# Side-chain changes in a nanobody against beta-microseminoprotein

Target, beta-microseminoprotein: MKSLLGTLVVLATFVTLCNSQCYLIPNKNVALNECQDLDGVSHPLNSVWKTKDCKECTCGQDAISCCNTAAIPVDYDTDKCQKIFNTETCTFTVVEKKDPGKTCAVTGWVL

Starting nanobody (VHH): QVQLQESGGGLVQAGGSLRLSCAASGNIFKYFATGWYRQAPGKEREFVAAINPNGITIYADSVKGRFTISRDNAKNTVYLQMNSLKPEDTAVYYCASGGNFYWGQGTQVTVSS

Structure prediction before any mutation:
Amino acid sequence: MKSLLGTLVVLATFVTLCNSQCYLIPNKNVALNECQDLDGVSHPLNSVWKTKDCKECTCGQDAISCCNTAAIPVDYDTDKCQKIFNTETCTFTVVEKKDPGKTCAVTGWVL
Amino acid sequence: QVQLQESGGGLVQAGGSLRLSCAASGNIFKYFATGWYRQAPGKEREFVAAINPNGITIYADSVKGRFTISRDNAKNTVYLQMNSLKPEDTAVYYCASGGNFYWGQGTQVTVSS
Repeated sequence: MKSLLGTLVVLATFVTLCNSQCYLIPNKNVALNECQDLDGVSHPLNSVWKTKDCKECTCGQDAISCCNTAAIPVDYDTDKCQKIFNTETCTFTVVEKKDPGKTCAVTGWVL
Repeated sequence: QVQLQESGGGLVQAGGSLRLSCAASGNIFKYFATGWYRQAPGKEREFVAAINPNGITIYADSVKGRFTISRDNAKNTVYLQMNSLKPEDTAVYYCASGGNFYWGQGTQVTVSS
């Protein structure tokens, strides 16, 4: 019972993280031991690269796996504040919707 | 698969310093933001600091200016340098990474007055 419950919690957490932090692109070039990304660039099997929107991608046999490298703000006032992403620094900042020059407090991040 | 191991906790007098280490068994710090949470008895776990793969850091307001997070990629280790410690910093400190999927077991920091 404890082992099964612990396994289910880990699996549920992993699936949630994959849905919110990572995505998969099916690999059409399995026979060539390489992946083609969405921009048409070829990558060797098992290679790792960064995208311009700050994701870290890996070429696997079945799919390209891309995951966020940036901490994602999750605990802030979503009614008054919005998150803004900076591709130069690969960071989110959280600012007021009515005055984006003002930052909001963030008390929790998904790392 | 990936395991995080904290070290460097202990007992220290107020105003003192400690350095926590978080060692990983895999190449996680190159790909994910990594950082620290802490939990004091009877309180909710709270964010402390994080560093992303590009080296950009984030700090909770309560520790800004006193704590410094850093990373040594060669050692696959993230550090939290804690200066000017206060009794309010007493907590179990946890290392987290991989979208908060991977957590260490925690290391106790106790700051006496």

Residues are numbered sequentially along each chain, not by an antibody scheme. All structures and binding effects described here were computed rather than measured.

The site included strands near the target's C-terminus. In the starting model, the nanobody's Phe47 and Ile58 rested against target Trp109, its Ala33 and Ala50 met the terminal Leu111, and its Tyr37 and Asn100 hydrogen-bonded to the backbone of that segment. Nearby, Tyr31 and Phe32 of the first binding loop, CDR1, touched target Glu56 and Cys67, while CDR2 reached target Cys90 and Thr91.

Each trial altered the best design so far, called the current lead, and was judged against it.

## Trial 1: Thr34→Ser + Phe101→Arg

Consider Thr34→Ser + Phe101→Arg. Relative to the starting design, predicted affinity rose greatly, and this variant became the current lead.

In CDR3, Phe101 had leaned on target Leu17, whereas Arg101 lay against target Cys22 and Cys67. Arginine's long, flexible chain can pack while leaving its charged tip in water. Residue 34 only grazed target Leu111 in either form. The binder's Phe32 added contacts with target Glu56, Asn68 and Thr69, although its Ala33 lost Leu111 and its Pro53 lost Thr69. Because the changes came together, neither could take sole credit.

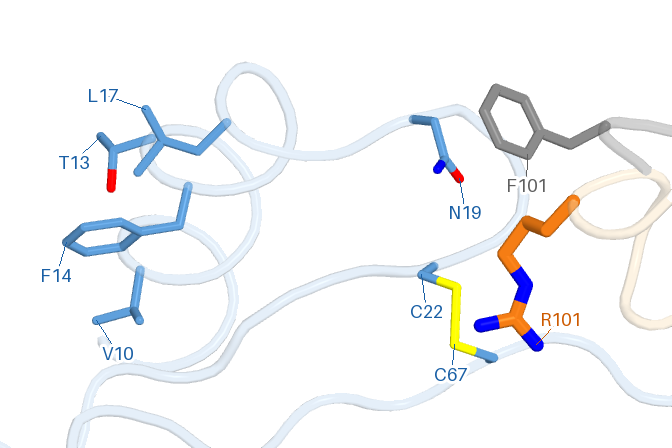
Phe101→Arg near target Leu17, Cys22 and Cys67, with the old side chain in gray, the new one in orange and target residues in blue. The close-ups each come from a single predicted structure, whose polar contacts are dashed; some don't hold up in repeat predictions, and the text doesn't count them.

## Trial 2: Gly35→Asn

Relative to the current lead, Gly35→Asn sharply weakened the predicted association and was discarded. Gly35, in CDR1, had lain just within reach of target Leu111. The variant could not be placed reliably on the target, so its contacts were unknown. Possibly there was no room for a side chain.

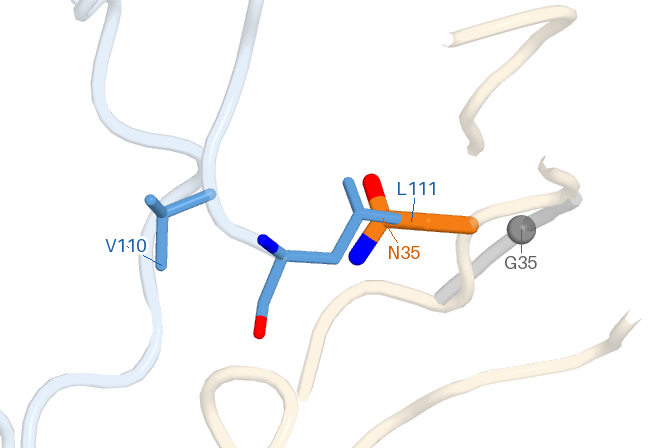
Gly35→Asn, overlaid on the earlier design's pose, beside target Val110 and Leu111.

## Trial 3: Arg101→Thr

Arg101→Thr made modelled binding much weaker, so arginine stayed. The short, branched threonine gave up target Cys22 and Cys67 and found no lasting partner. The binder's Phe32 also lost target Glu56, Asn68 and Thr69. Since Ser34 was still present, this suggested that Arg101 supported the wider CDR1 contact as well as its own.

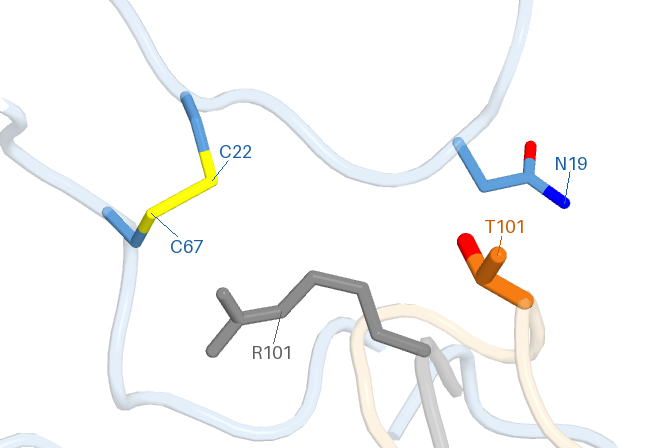
Arg101→Thr with target Asn19, Cys22 and Cys67.

## Trial 4: Phe32→Glu + Gly35→Leu

Consider Phe32→Glu + Gly35→Leu. Computed affinity fell far below that of the current lead, and both changes were dropped.

No dependable model of the complex emerged. Glutamate replaced a well-packed ring with a negative charge that might repel target Glu56, while leucine added bulk near target Leu111. Either could have been responsible.

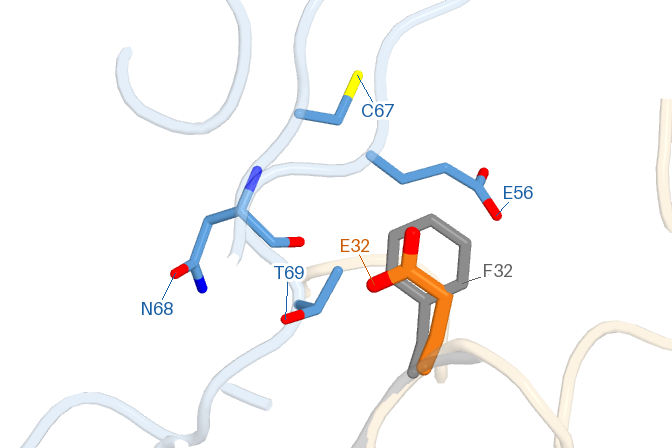
Phe32→Glu, superimposed on the earlier design's pose, with target Glu56, Cys67, Asn68 and Thr69.

## Trial 5: Tyr31→Phe

Relative to the current lead, Tyr31→Phe left the predicted association essentially unaltered and was not adopted. Both rings lay against target Glu56, so tyrosine's hydroxyl appeared to contribute little.

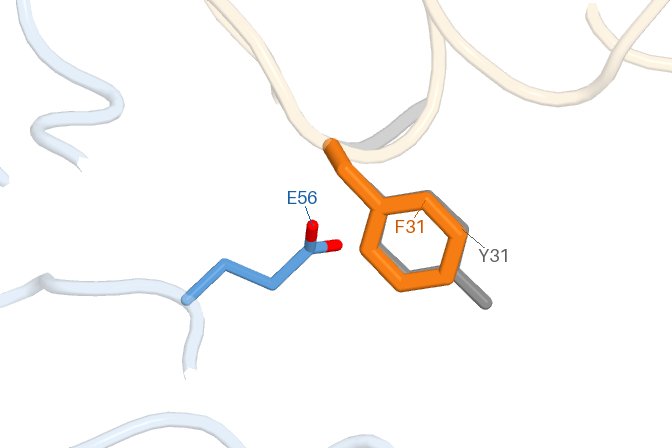
Tyr31→Phe beside target Glu56.

## Trial 6: Tyr31→Phe + Ala33→Ser

Tyr31→Phe + Ala33→Ser made predicted binding much weaker, and the current lead stood.

Phe31 still touched target Glu56 and had been neutral alone, which pointed to the serine. Ala33 had shared a backbone hydrogen bond with target Thr69 and nestled against Ala70 and Ala71. Ser33 kept that bond, added others to the backbone of Thr69 and Ala71, and exchanged Ala70 for Leu111 as a packing partner. However, target Leu111 lost its hydrogen bond to framework Tyr37 and its contact with Phe47. A buried hydroxyl must shed water, and the new bonds may not have repaid that cost and the disturbance nearby.

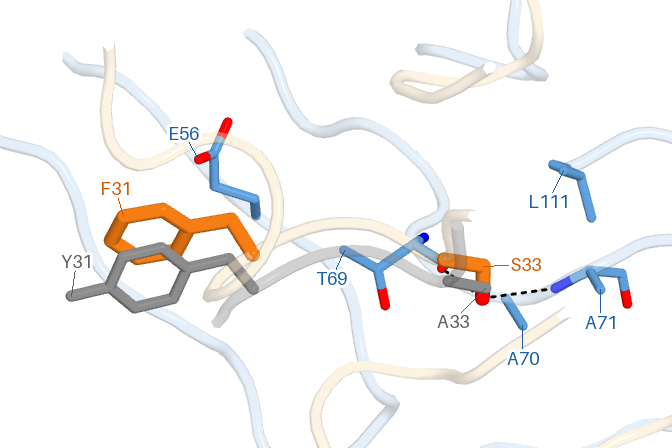
Tyr31→Phe + Ala33→Ser with target Glu56, Thr69, Ala70, Ala71 and Leu111.

## Trial 7: Ala50→Pro

Consider Ala50→Pro. Expected affinity was lower than the current lead's, so alanine remained.

In CDR2, proline kept alanine's contact with target Leu111 and also reached Trp109. Meanwhile, the binder's Phe47 traded Leu111 for target Thr107 and Gly108, and its Asn52 lost a hydrogen bond to the backbone of target Thr89. Proline's rigid ring and missing amide hydrogen may have distorted the local fit.

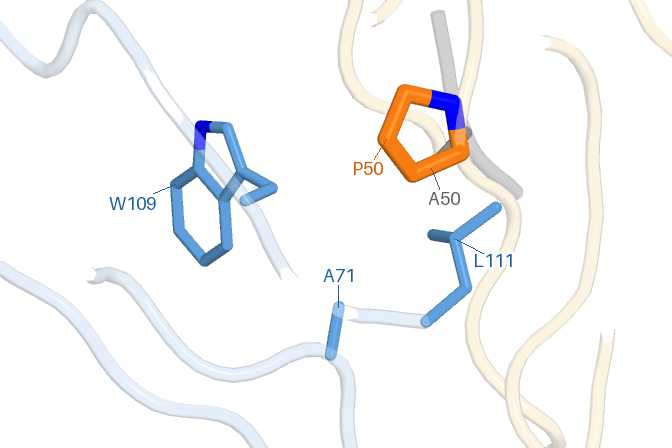
Ala50→Pro among target Ala71, Trp109 and Leu111.

## Trial 8: Phe32→Asn

Relative to the current lead, Phe32→Asn weakened the modelled association and was set aside. The ring had covered target Glu56, Cys67, Asn68 and Thr69, whereas asparagine missed Cys67 and merely brushed the others. The backbone hydrogen bond between binder Asn100 and target Leu111 also disappeared. Although largely polar, this patch seemed to prefer a broad packing surface to a small amide.

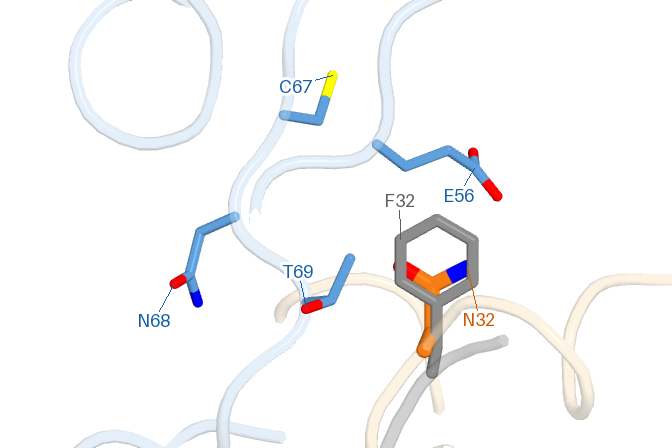
Phe32→Asn facing target Glu56, Cys67, Asn68 and Thr69.

## Trial 9: Gly99→Tyr

Gly99→Tyr made computed binding much weaker and was not kept.

In CDR3, tyrosine preserved glycine's backbone hydrogen bond with target Leu111, hydrogen-bonded to Gln21, and pressed against Gln21, Ile72 and Val110. Yet the binder's neighbouring Asn100 lost its own backbone bond with Leu111. Accommodating the large ring may have strained the loop by more than the added contacts were worth.

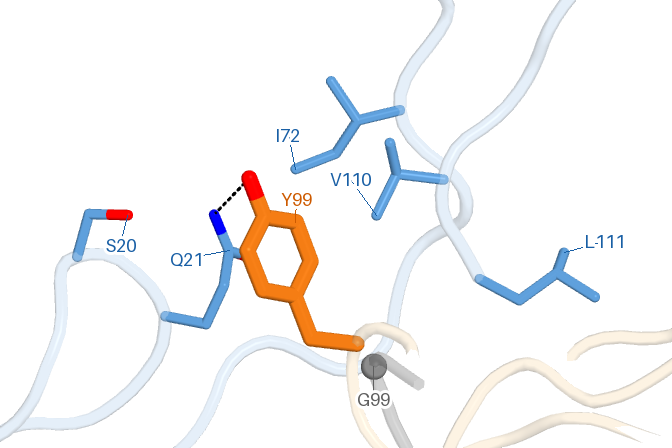
Gly99→Tyr with target Gln21, Ile72, Val110 and Leu111.

## Trial 10: Ile56→Gly

Consider Ile56→Gly. Predicted affinity dropped steeply relative to the current lead, which kept its isoleucine.

Ile56 had rested on target Thr89 and Thr91, whose methyl groups suit a nonpolar partner, and glycine scarcely reached them. The binder's Phe32 also lost target Glu56, Asn68 and Thr69, despite gains elsewhere by its Ala33, Pro53 and Asn54. Removing the side chain probably loosened CDR2 and shifted how the nanobody sat.

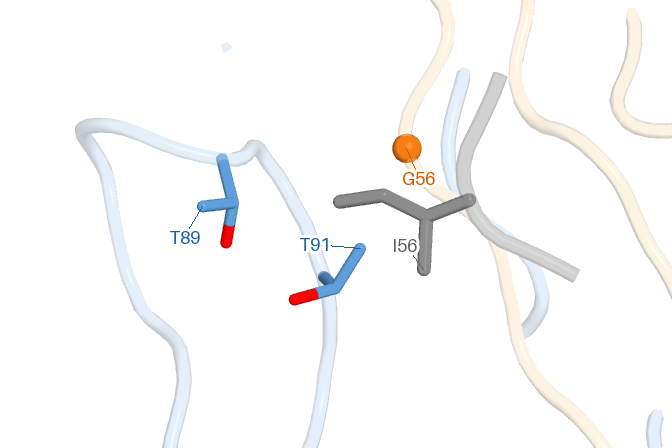
Ile56→Gly beside target Thr89 and Thr91.

## Trial 11: Tyr31→Asn

Relative to the current lead, Tyr31→Asn strengthened the predicted association and was carried forward.

Tyrosine had lain against target Glu56, while asparagine only skimmed Glu56 and Thr69. The binder's Asn52 moved its hydrogen bond from the backbone of target Thr89 to that of Ala71 and gained contact with Thr91. Its Asn100 reached target Gln21, though Asn100 and Phe47 each gave up an interaction with Leu111. The benefit may therefore have been indirect, with the smaller residue letting the loops settle differently.

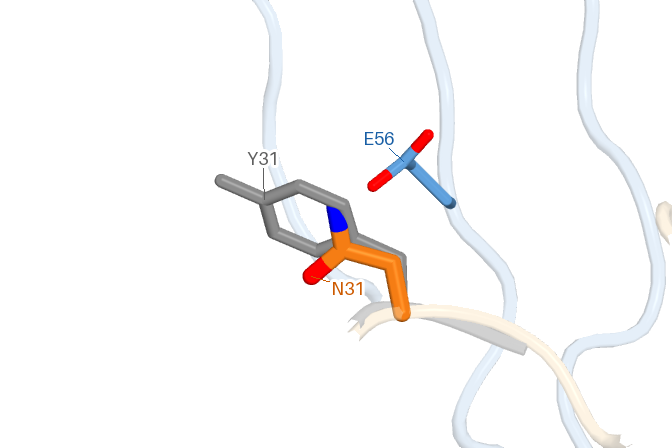
Tyr31→Asn next to target Glu56.

## Trial 12: Gly99→Ala

Gly99→Ala made modelled binding stronger and joined the current lead. In the Asn31 design, Gly99 had made only glancing contacts with target Asn19, Gln21, Cys22, Asn68 and Leu111. Alanine settled against Gln21 and Cys67, while the binder's Asn100 released Gln21. Taken with the tyrosine result, this suggested a space that suited a methyl group but not a large ring.

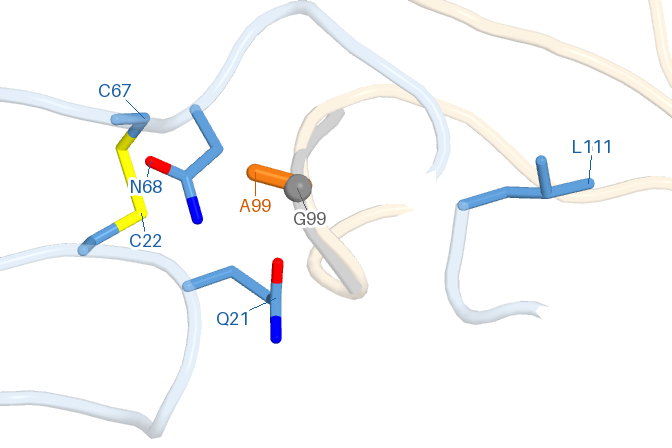
Gly99→Ala among target Gln21, Cys22, Cys67, Asn68 and Leu111.

## Trial 13: Asn31→Tyr + Ser34→Ala

Consider Asn31→Tyr + Ser34→Ala. Computed affinity was far lower than the current lead's, and neither change was retained.

Tyr31 returned to target Glu56, and Ala34, like serine, hardly met target Leu111. Undoing the earlier gain at position 31 probably contributed, and losing the serine hydroxyl may have too. The contacts did not explain the size of the drop.

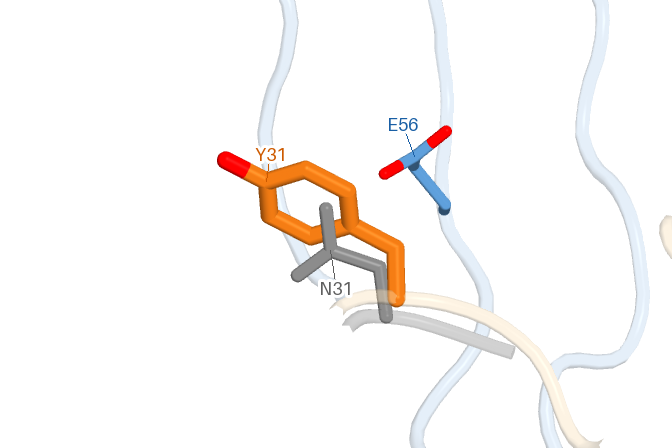
Asn31→Tyr beside target Glu56.

## Trial 14: Ile58→Glu

Relative to the current lead, Ile58→Glu did not appreciably alter the predicted association, so isoleucine stayed. Both CDR2 side chains lay against target Trp109. Glutamate's methylene groups could plausibly maintain that contact while its charge remained in water.

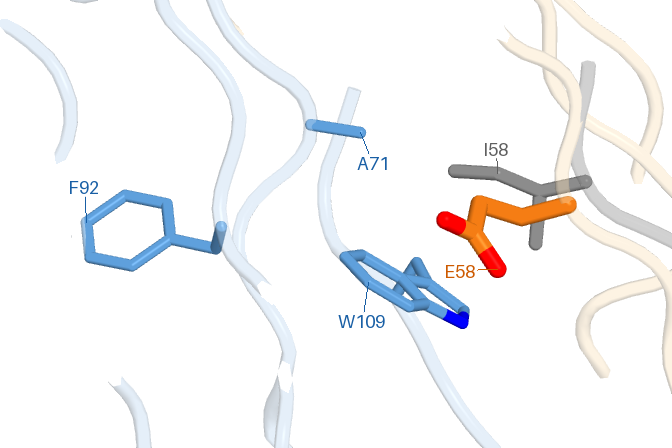
Ile58→Glu with target Ala71, Phe92 and Trp109.

## Trial 15: Phe32→Tyr + Ala99→Pro

Phe32→Tyr + Ala99→Pro made expected binding weaker, and the pair was dropped.

Tyr32 kept the ring's contacts, and both it and Asn31 gained hydrogen bonds to target Glu56. Pro99 held target Cys67 but lost Gln21. Target Leu111 lost hydrogen bonds to the binder's Tyr37 and Asn100, along with its packing against Ala50. Those losses may have outweighed the gains, but neither change was tested alone.

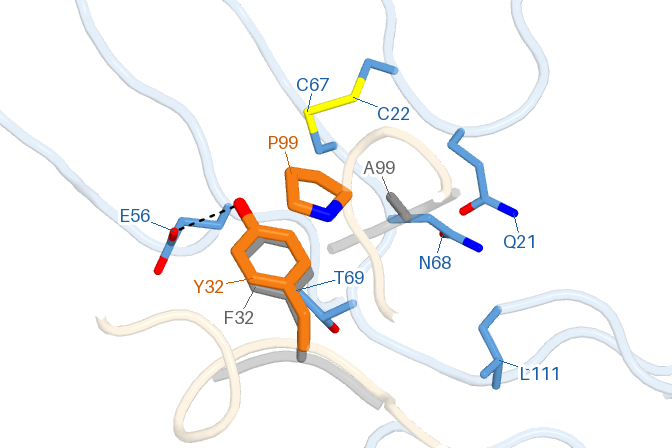
Phe32→Tyr + Ala99→Pro with target Gln21, Glu56, Cys67, Asn68, Thr69 and Leu111.

## Trial 16: Ala96→Met

Consider Ala96→Met. Relative to the current lead, modelled affinity was lowered, so alanine was retained. At the base of CDR3, methionine turned a faint contact with target Leu111 into direct packing. The contacts alone did not account for the decline, though crowding or the cost of immobilizing a flexible side chain might have.

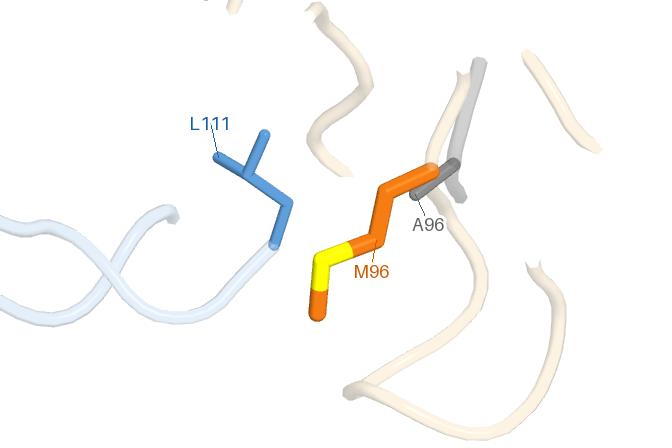
Ala96→Met beside target Leu111.

## Trial 17: Phe32→Thr

Relative to the current lead, Phe32→Thr greatly weakened the predicted association and was discarded. Threonine kept target Thr69 but lost Glu56, Cys67 and Asn68. The binder's Asn52 also left target Thr91 and switched its hydrogen bond from Ala71 back to Thr89. Like asparagine, threonine seemed too small to replace the ring.

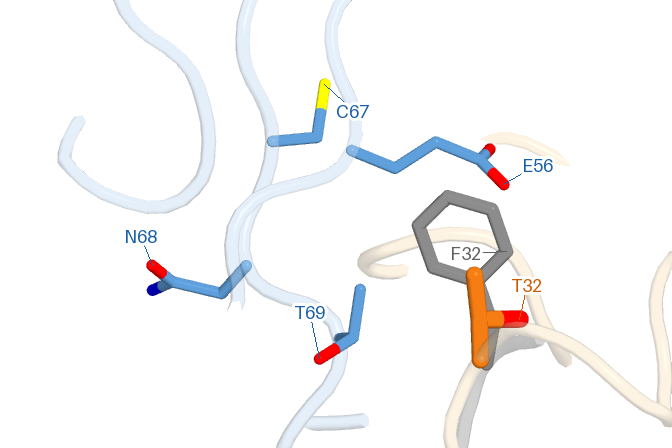
Phe32→Thr facing target Glu56, Cys67, Asn68 and Thr69.

## The resulting design: Tyr31→Asn + Thr34→Ser + Gly99→Ala + Phe101→Arg

The best design overall came from trial 12. It was predicted to bind far better than the starting nanobody, and its interface was modelled with confidence.

Final sequence: QVQLQESGGGLVQAGGSLRLSCAASGNIFKNFASGWYRQAPGKEREFVAAINPNGITIYADSVKGRFTISRDNAKNTVYLQMNSLKPEDTAVYYCASGANRYWGQGTQVTVSS

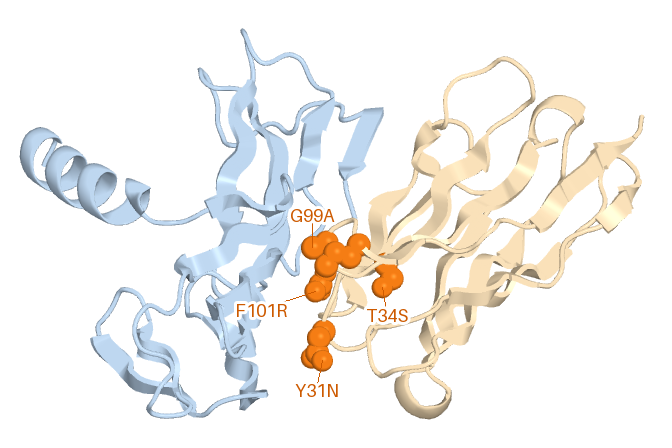
The whole final complex, with the target in pale blue, the binder in pale orange and side chains that differ from the start as orange spheres.

## What this target wants from a binder

The predictions favored a close fit around the target's Trp109 and Leu111, supplied by packing from the binder's Phe47, Ala50 and residue 58 and by hydrogen bonds from Tyr37 and Asn100. Around target Cys67, they favored phenylalanine at binder position 32, alanine at 99 and arginine at 101. They also preferred asparagine to an aromatic ring at 31, alanine to serine at 33, and isoleucine to glycine at 56. Position 58 tolerated glutamate, while the contribution of Ser34 was never isolated.

The changes to avoid, by these predictions, were small polar residues at 32 or 101, large side chains at 96 or 99, proline at 50, and probably added bulk at Gly35. Extra contacts were no guarantee of stronger predicted binding, particularly when they came at the expense of existing hydrogen bonds to the target's terminal Leu111.